Researcher: The target is bS6, a protein of the bacterial small ribosomal subunit. Where does our minibinder sit?

Modeller: Against its strands and a neighbouring loop. The structures and outcomes we discuss are computer predictions, not measurements.

Researcher: The target sequence is MNIYEMMFILDPELGKEEQEKLLSRLDMIVKRGEGETFRLDDLGNRQLAYKINKKARGHYFLGYIEGPGAMLSEIEHFLRIDENVLRFILVKQDEKATREDFLKAKAEEKPAAEAAVVEEKPAEAEASVEKTEEEAAE

The starting binder is QRERLRRELREVERELRANLRDPRPARRLIARLREVGREMGDDGEARGEFRYRVSRLVRAILMSPEPVDEEAAEALIEVFERAQ

Modelled complex:
């Protein structure tokens, strides 16, 4: 079982519904390979470092999956064939890395659902904006 | 000879990271990277290290906050795809 960082860039004009279908299909492929997508960050629409398919922008996603190395071939095939995927990369993480090392950012979502303190400001919207200061994942 | 190639791979990676936004150095370094990949051949361990380091370079290009040369970026991605 290995941990992989999966980054992919989608066509920025892809509709929300089609985006959700693509992400759901990707998740099913990961599970079919006996893996699990345990984190997926929507990094938003960003300017591309160079034009891809005549597009200057892309919708970036950064995900983390855990599973056997054999799962990668179908994942890579799907991402390579789907015309809405501008680019993708899968990077095997250090053998010493654990899910805990990558789940810190998602912890912000869980506590908000269990906070039952009266007279408190709702902050659940800000928790979903999530961290941008940990790009040092490499 | 194998150790020399591994040192050269690390050096090319370092220099390329420092020059991602400079078209001429980037293109030359990617051409050098391609040559290193060929000289390393299909040895499983050497290919794995090459693939890993190239994948990190591709990520650096895709996440670059500033424009990079399209020809260099496409060349690097082609190197990555061949190494898979």
């Amino acid at each position: 079982m290995n941990i992989y960082e999966m980054m992919f860039i989608l066509d920025p004009e892809l509709g929300k519904e089609e985006q959700e279908k693509l992400l759901s299909r990707l998740d099913m492929i990961v599970k079919r390979g006996e893996g699990e997508t345990f984190r997926l960050d929507d990094l938003g629409n960003r300017q591309l470092a160079y034009k891809i398919n005549k597009k200057a922008r892309g919708h970036y996603f950064l995900g983390y999956i855990e599973g056997p190395g054999a799962m990668l071939s179908e994942i890579e095939h799907f991402l390579r064939i789907d015309e809405n995927v501008l680019r993708f990369i899968l990077v095997k993480q250090d053998e010493k890395a654990t899910r805990e090392d990558f789940l810190k950012a998602k912890a912000e979502e869980k506590p908000a659902a269990e906070a039952a303190v009266v007279e408190e400001k709702p902050a659940e919207a800000e928790a979903s904006v999530e961290k941008t200061e940990e790009e040092a994942a490499e | 000879q194998r150790e020399r190639l591994r040192r050269e791979l690390r050096e090319v990676e370092r220099e390329l990271r420092a020059n991602l936004r400079d078209p001429r150095p980037a293109r030359r370094l990617i051409a050098r990277l391609r040559e290193v990949g060929r000289e390393m051949g299909d040895d499983g361990e050497a290919r794995g290290e090459f693939r890993y380091r190239v994948s990190r370079l591709v990520r650096a290009i895709l996440m670059s906050p500033e424009p990079v040369d399209e020809e260099a970026a496409e060349a690097l991605i082609e190197v990555f795809e061949r190494a898979q």

What meets what?

Modeller: The binder's third helix lies across target Glu5, Met7, Ile9, Tyr60 and Ile89. Its next loop and fourth helix reach target Ala49, Tyr50 and Arg87.

Researcher: Each trial mutates the incumbent, the best binder so far. Is R51N+Y52F+R56E favourable for binding?

Modeller: No, it is predicted to be very unfavourable, with no reliable pose. In helix three, Arg51 and Arg56 have no lasting target contact, and Tyr52 only grazes target Val91 and Lys92. Those contacts don't explain the loss, though the helix does become more negative.

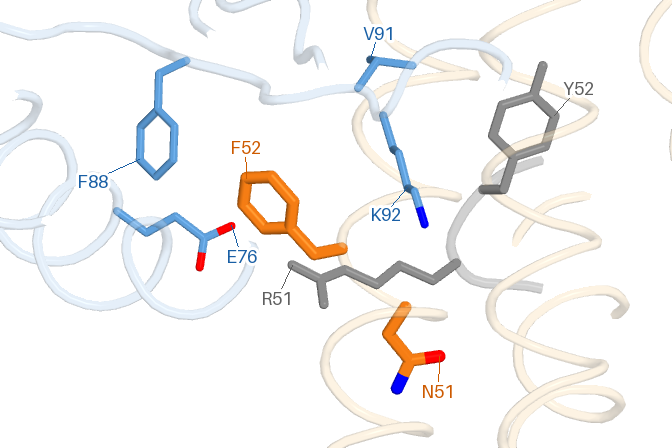
Y52F and R51N, overlaid on the earlier pose, near target Val91 and Lys92, with old side chains gray, new ones orange and target residues blue. Only one of the repeated predictions is pictured each time, with dashes for its possible hydrogen bonds; the text follows the consensus of the predictions, so the two can differ.

Researcher: Is binding worse or better with R56Q+R59K?

Modeller: Better, by prediction, so this becomes the incumbent. Lys59 keeps the salt bridge that arginine makes to target Glu5 and also rests against target Met7, while Gln56 now brushes target Val91. The slimmer lysine may fit better, but either mutation could be responsible.

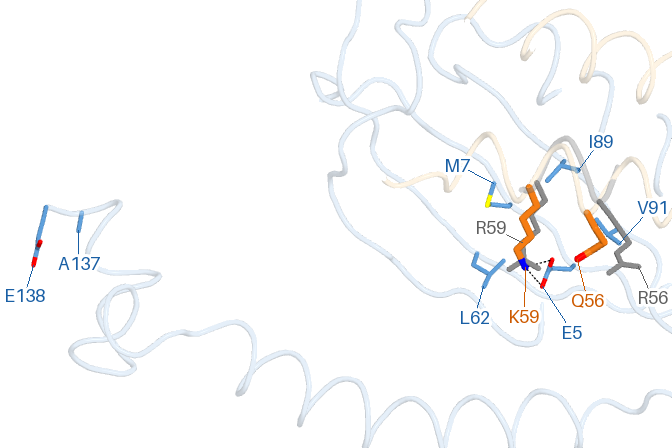
R59K and R56Q with target Glu5, Met7, Ile89 and Val91.

Researcher: Evaluate the effect of G48D+A73G+I77M on affinity.

Modeller: Predicted affinity increases, and all three carry forward. In helix four, Met77 settles against target Arg87, which isoleucine only skims, perhaps because its longer, flexible chain reaches further. Gly73 largely gives up alanine's contact with target Tyr50, while binder Ile61 gains one. Lys59 leaves target Met7, and position 48 stays clear of the target.

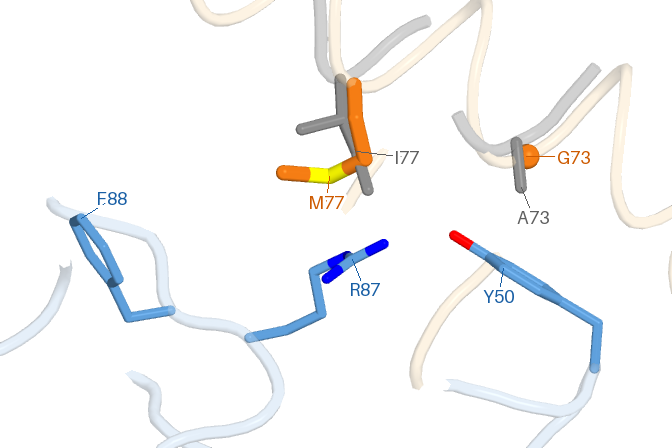
I77M and A73G with target Tyr50, Arg87 and Phe88.

Researcher: Would K59M+V68F+G73A hurt the binder's grip?

Modeller: Yes, it is predicted to weaken it greatly. Met59 touches target Glu5, Met7 and Ile89 but cannot form the salt bridge. In the loop, Phe68 keeps the backbone hydrogen bond to target Ala49 yet loses valine's packing there. Ala73 regains target Tyr50, but binder Glu74 loses its hydrogen bond and packing with that ring, and binder Leu62 leaves target Arg87. The lost polar pairings are plausible causes.

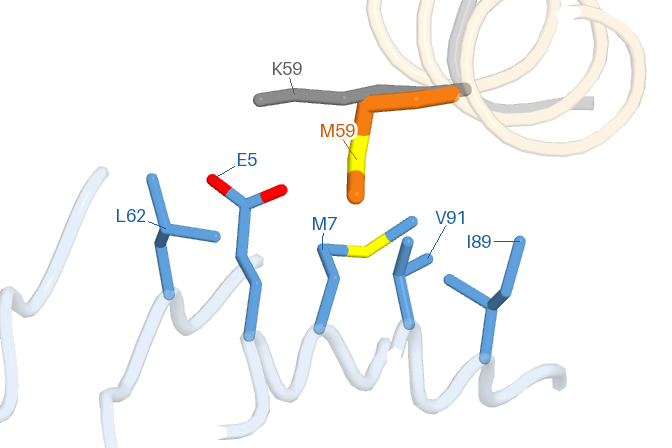
K59M with target Glu5, Met7 and Ile89.

Researcher: After K59M+L62R, does it bind more or less avidly?

Modeller: Far less avidly, the prediction suggests, and no dependable pose emerges. The incumbent's Leu62 nestles among target Met7, Ile9 and Arg87. Arginine would bring positive charge to a greasy patch beside another arginine, while Met59 again removes the partner for target Glu5. Both could contribute.

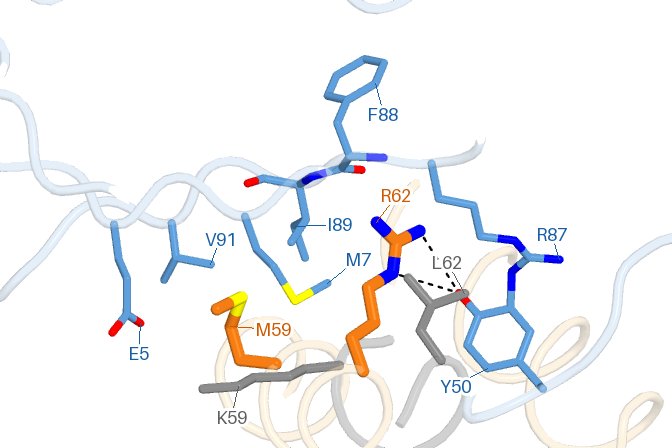
L62R and K59M with target Glu5, Met7, Tyr50 and Arg87.

Researcher: Is L62V+M63N expected to increase affinity?

Modeller: No, a decrease is expected. Val62 keeps the backbone hydrogen bond to target Tyr60, but lies against that residue and target Ile89 instead of Met7, Ile9 and Arg87. Asn63 retains target Met7 but loses methionine's contact with Tyr60, and binder Ile61 leaves target Tyr50. Shorter side chains probably cover this hydrophobic surface less well.

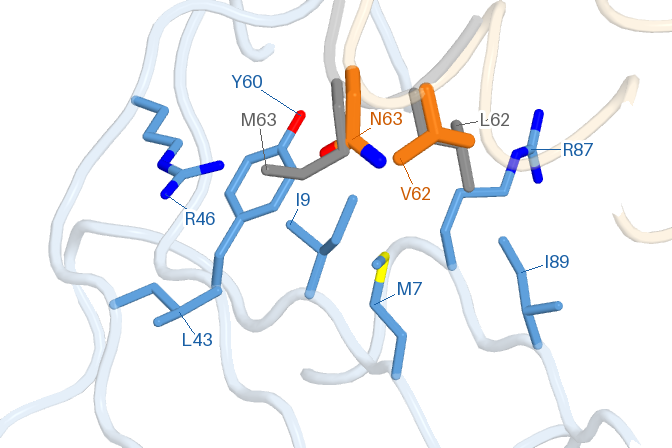
L62V and M63N with target Met7, Ile9, Tyr60 and Arg87.

Researcher: Is I61M+L62F+M63Y a favourable change?

Modeller: No, it is predicted to be unfavourable. Met61 still meets target Tyr50, and Tyr63 still meets target Met7 and Tyr60. Phe62 keeps leucine's partners and adds target Ala49, Tyr50 and Ile52. The contacts don't explain the decline, but they do show that touching more need not mean a better fit.

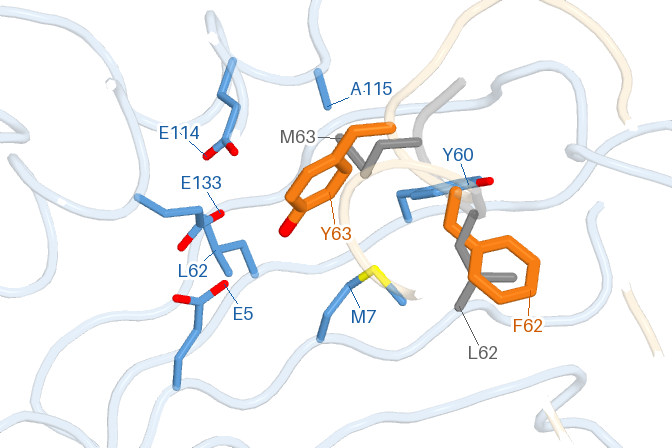
L62F and M63Y near target Glu5, Met7 and Tyr60, with the old binder overlaid on the new pose.

Researcher: Worse or better with L62E+E66L?

Modeller: Worse, as modelled. Glu62 gains a salt bridge to target Arg87 and a hydrogen bond to target Tyr50, but loses target Ile9. The pose moves, and binder Glu74 loses its own hydrogen bond to Tyr50. Loop position 66 only grazes target Ala49 either way. The new polar contacts may not repay the cost of taking a carboxylate out of water.

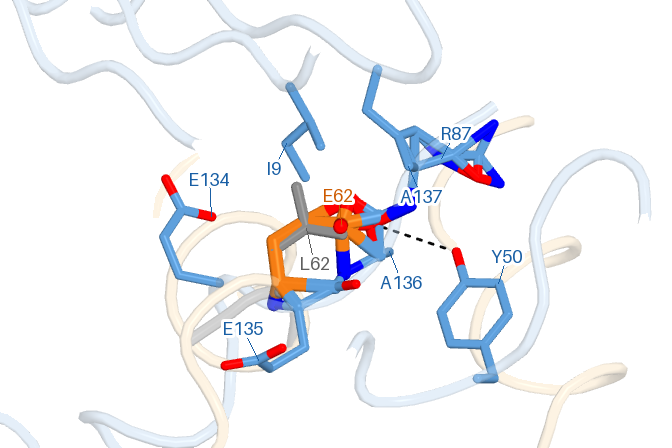
L62E near target Ile9, Tyr50 and Arg87, with the old binder overlaid on the new pose.

Researcher: What does D22N+P25R do to affinity?

Modeller: It has no discernible predicted effect, so the incumbent stays. Position 22 is in a loop and position 25 in helix two, and neither engages the target before or after.

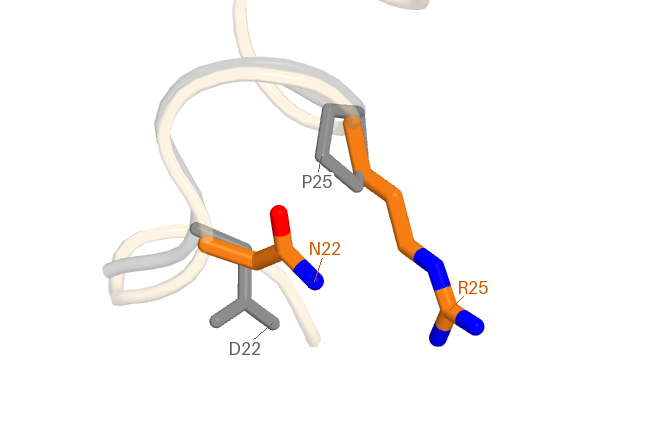
D22N and P25R, with no target residue close enough to draw.

Researcher: Would D22N+F80M hurt the grip?

Modeller: No, it is predicted to improve it, giving a new incumbent. Asn22 remains off the interface, while Met80 in helix four lies against target Ile89, as phenylalanine does. A flexible chain may adapt better to that branched neighbour. The previous trial's neutral result with D22N points towards F80M, although that mutation is never tried alone.

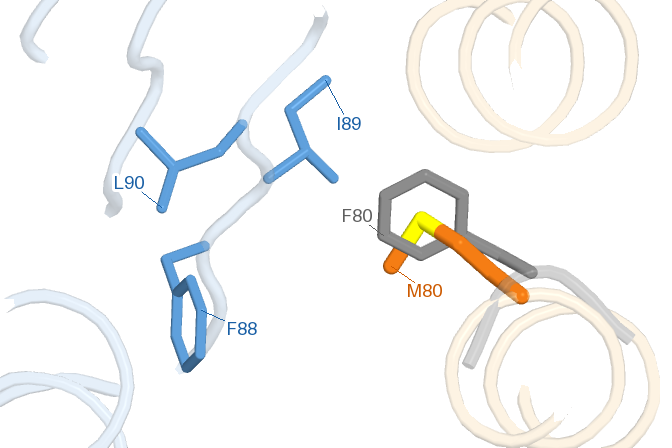
F80M with target Phe88, Ile89 and Leu90.

Researcher: More or less avid after P25R+S55A?

Modeller: Apparently neither; predicted binding looks about the same, and the incumbent stays. Position 25 again makes no steady contact. In helix three, Ala55 sits against target Val91 just as serine does, so the hydroxyl seems dispensable.

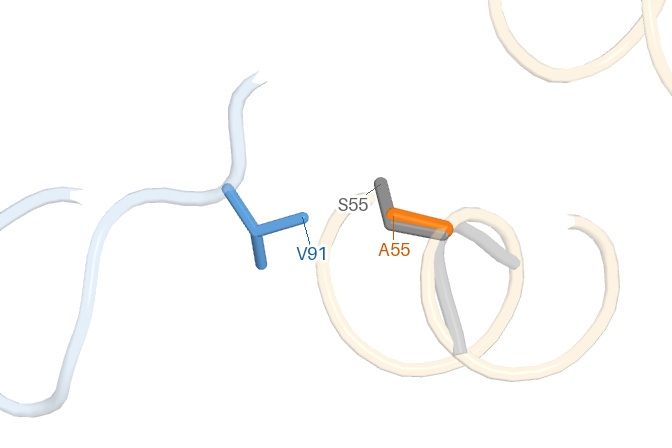
S55A beside target Val91, with the old binder overlaid on the new pose.

Researcher: Should we expect higher affinity from V68I+E70K?

Modeller: No, little change is expected, and neither is kept. Ile68 preserves valine's packing and backbone hydrogen bond with target Ala49. In helix four, Lys70 leans on target Tyr50 as glutamate does, and adds a hydrogen bond to the backbone of target Lys51. The pose shifts without evident benefit.

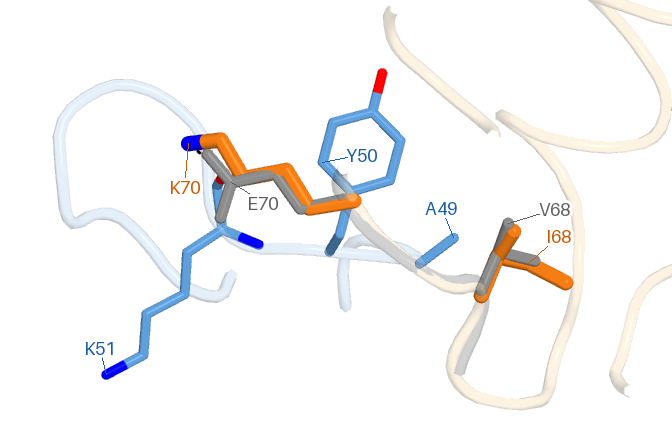
V68I and E70K with target Ala49, Tyr50 and Lys51.

Researcher: Is V58I+E70K favourable?

Modeller: No, the prediction is unfavourable. Ile58 in helix three keeps valine's contact with target Ile89, but binder Met80 loses its own, perhaps crowded out by the extra carbon. Lys70 still touches target Tyr50, here without the bond to Lys51, and could share the blame.

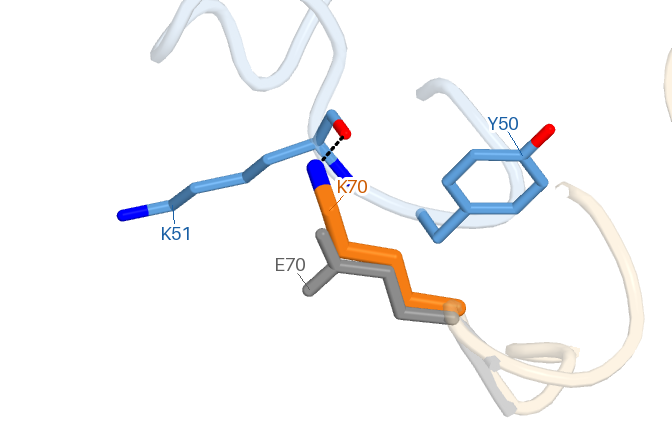
E70K near target Tyr50 and Lys51, with the old binder overlaid on the new pose.

Researcher: Is binding worse or better with E13Q+E70K?

Modeller: Predicted binding is worse. Position 13, in helix one, has no steady target contact as either residue, and position 70 stays against target Tyr50. The contacts offer no explanation, though glutamate may suit the vicinity of target Lys51 better than another lysine does.

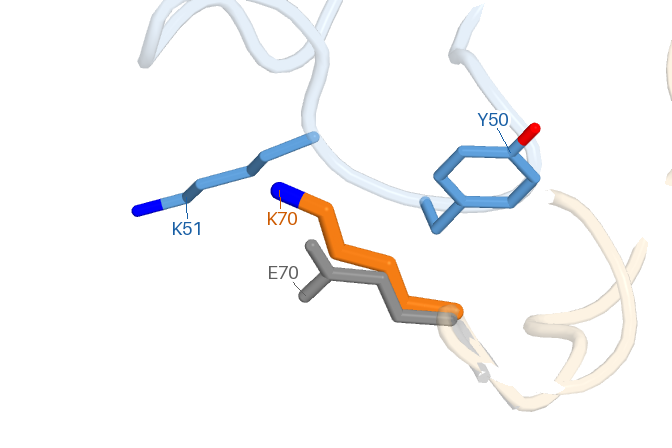
E70K beside target Tyr50 and Lys51, with the old binder overlaid on the new pose.

Researcher: Evaluate E13Q+P25R+E70K.

Modeller: Computed affinity decreases. Positions 13 and 25 remain off the interface, and Lys70 again rests on target Tyr50. E70K accompanies a decline except in the variant where it bonds to the backbone of target Lys51. That bond might offset an unhelpful charge, but no trial isolates the mutation.

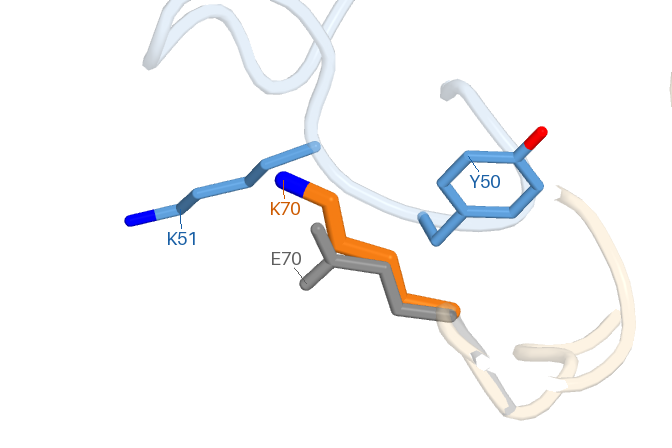
E70K with target Tyr50 and Lys51, the old binder overlaid on the new pose.

Researcher: Would S55A+V68I hurt the grip?

Modeller: No, predicted binding holds about steady, and the incumbent stays. Ala55 keeps serine's contact with target Val91, and Ile68 keeps valine's packing and backbone bond with target Ala49. Both positions seem to tolerate these conservative swaps.

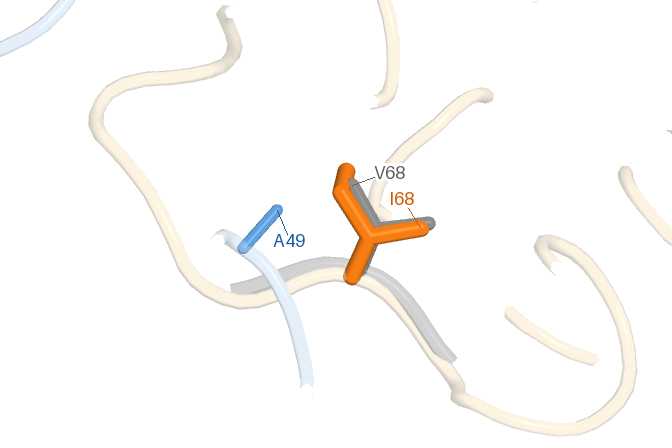
V68I beside target Ala49, with the old binder overlaid on the new pose.

Researcher: Which design is best overall?

Modeller: The one carrying D22N+G48D+R56Q+R59K+A73G+I77M+F80M. It is predicted to bind far better than the start, with a confidently modelled interface.

Its sequence is QRERLRRELREVERELRANLRNPRPARRLIARLREVGREMGDDGEARDEFRYRVSQLVKAILMSPEPVDEEAGEALMEVMERAQ

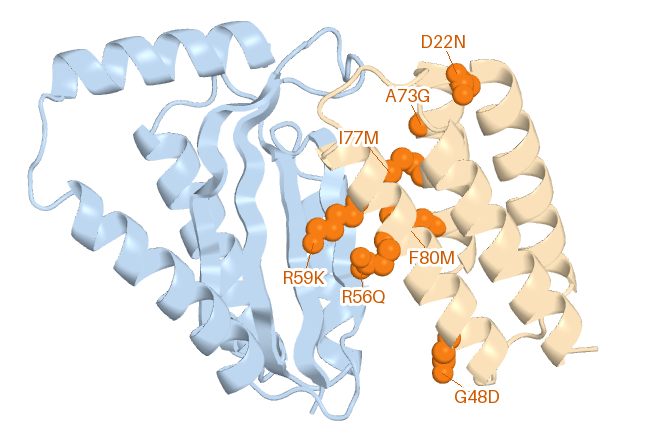
The final complex, with the target pale blue, the binder pale orange and side chains that differ from the start as orange spheres.

Researcher: What does this target want from a binder?

Modeller: The predictions favour a hydrophobic centre with well-placed charges around it. Binder Leu62 and Met63 cover target Met7, Ile9 and Tyr60, while Val58 and Met80 meet target Ile89, and Met77 lies along target Arg87. Mostly these are medium-sized, nonaromatic side chains.

Around them, binder Lys59 pairs with target Glu5, and binder Glu74 engages target Arg87 and Tyr50. Binder position 68 takes valine or isoleucine, bonding through its backbone to target Ala49. Serine or alanine at 55 sits with Tyr52 against target Val91.

The predictions disfavour variants that remove the positive charge at 59, put charged, shorter or aromatic residues at 62, or replace Met63, and they lean against lysine at 70. Since mutations always come in combination, each of these preferences is an inference.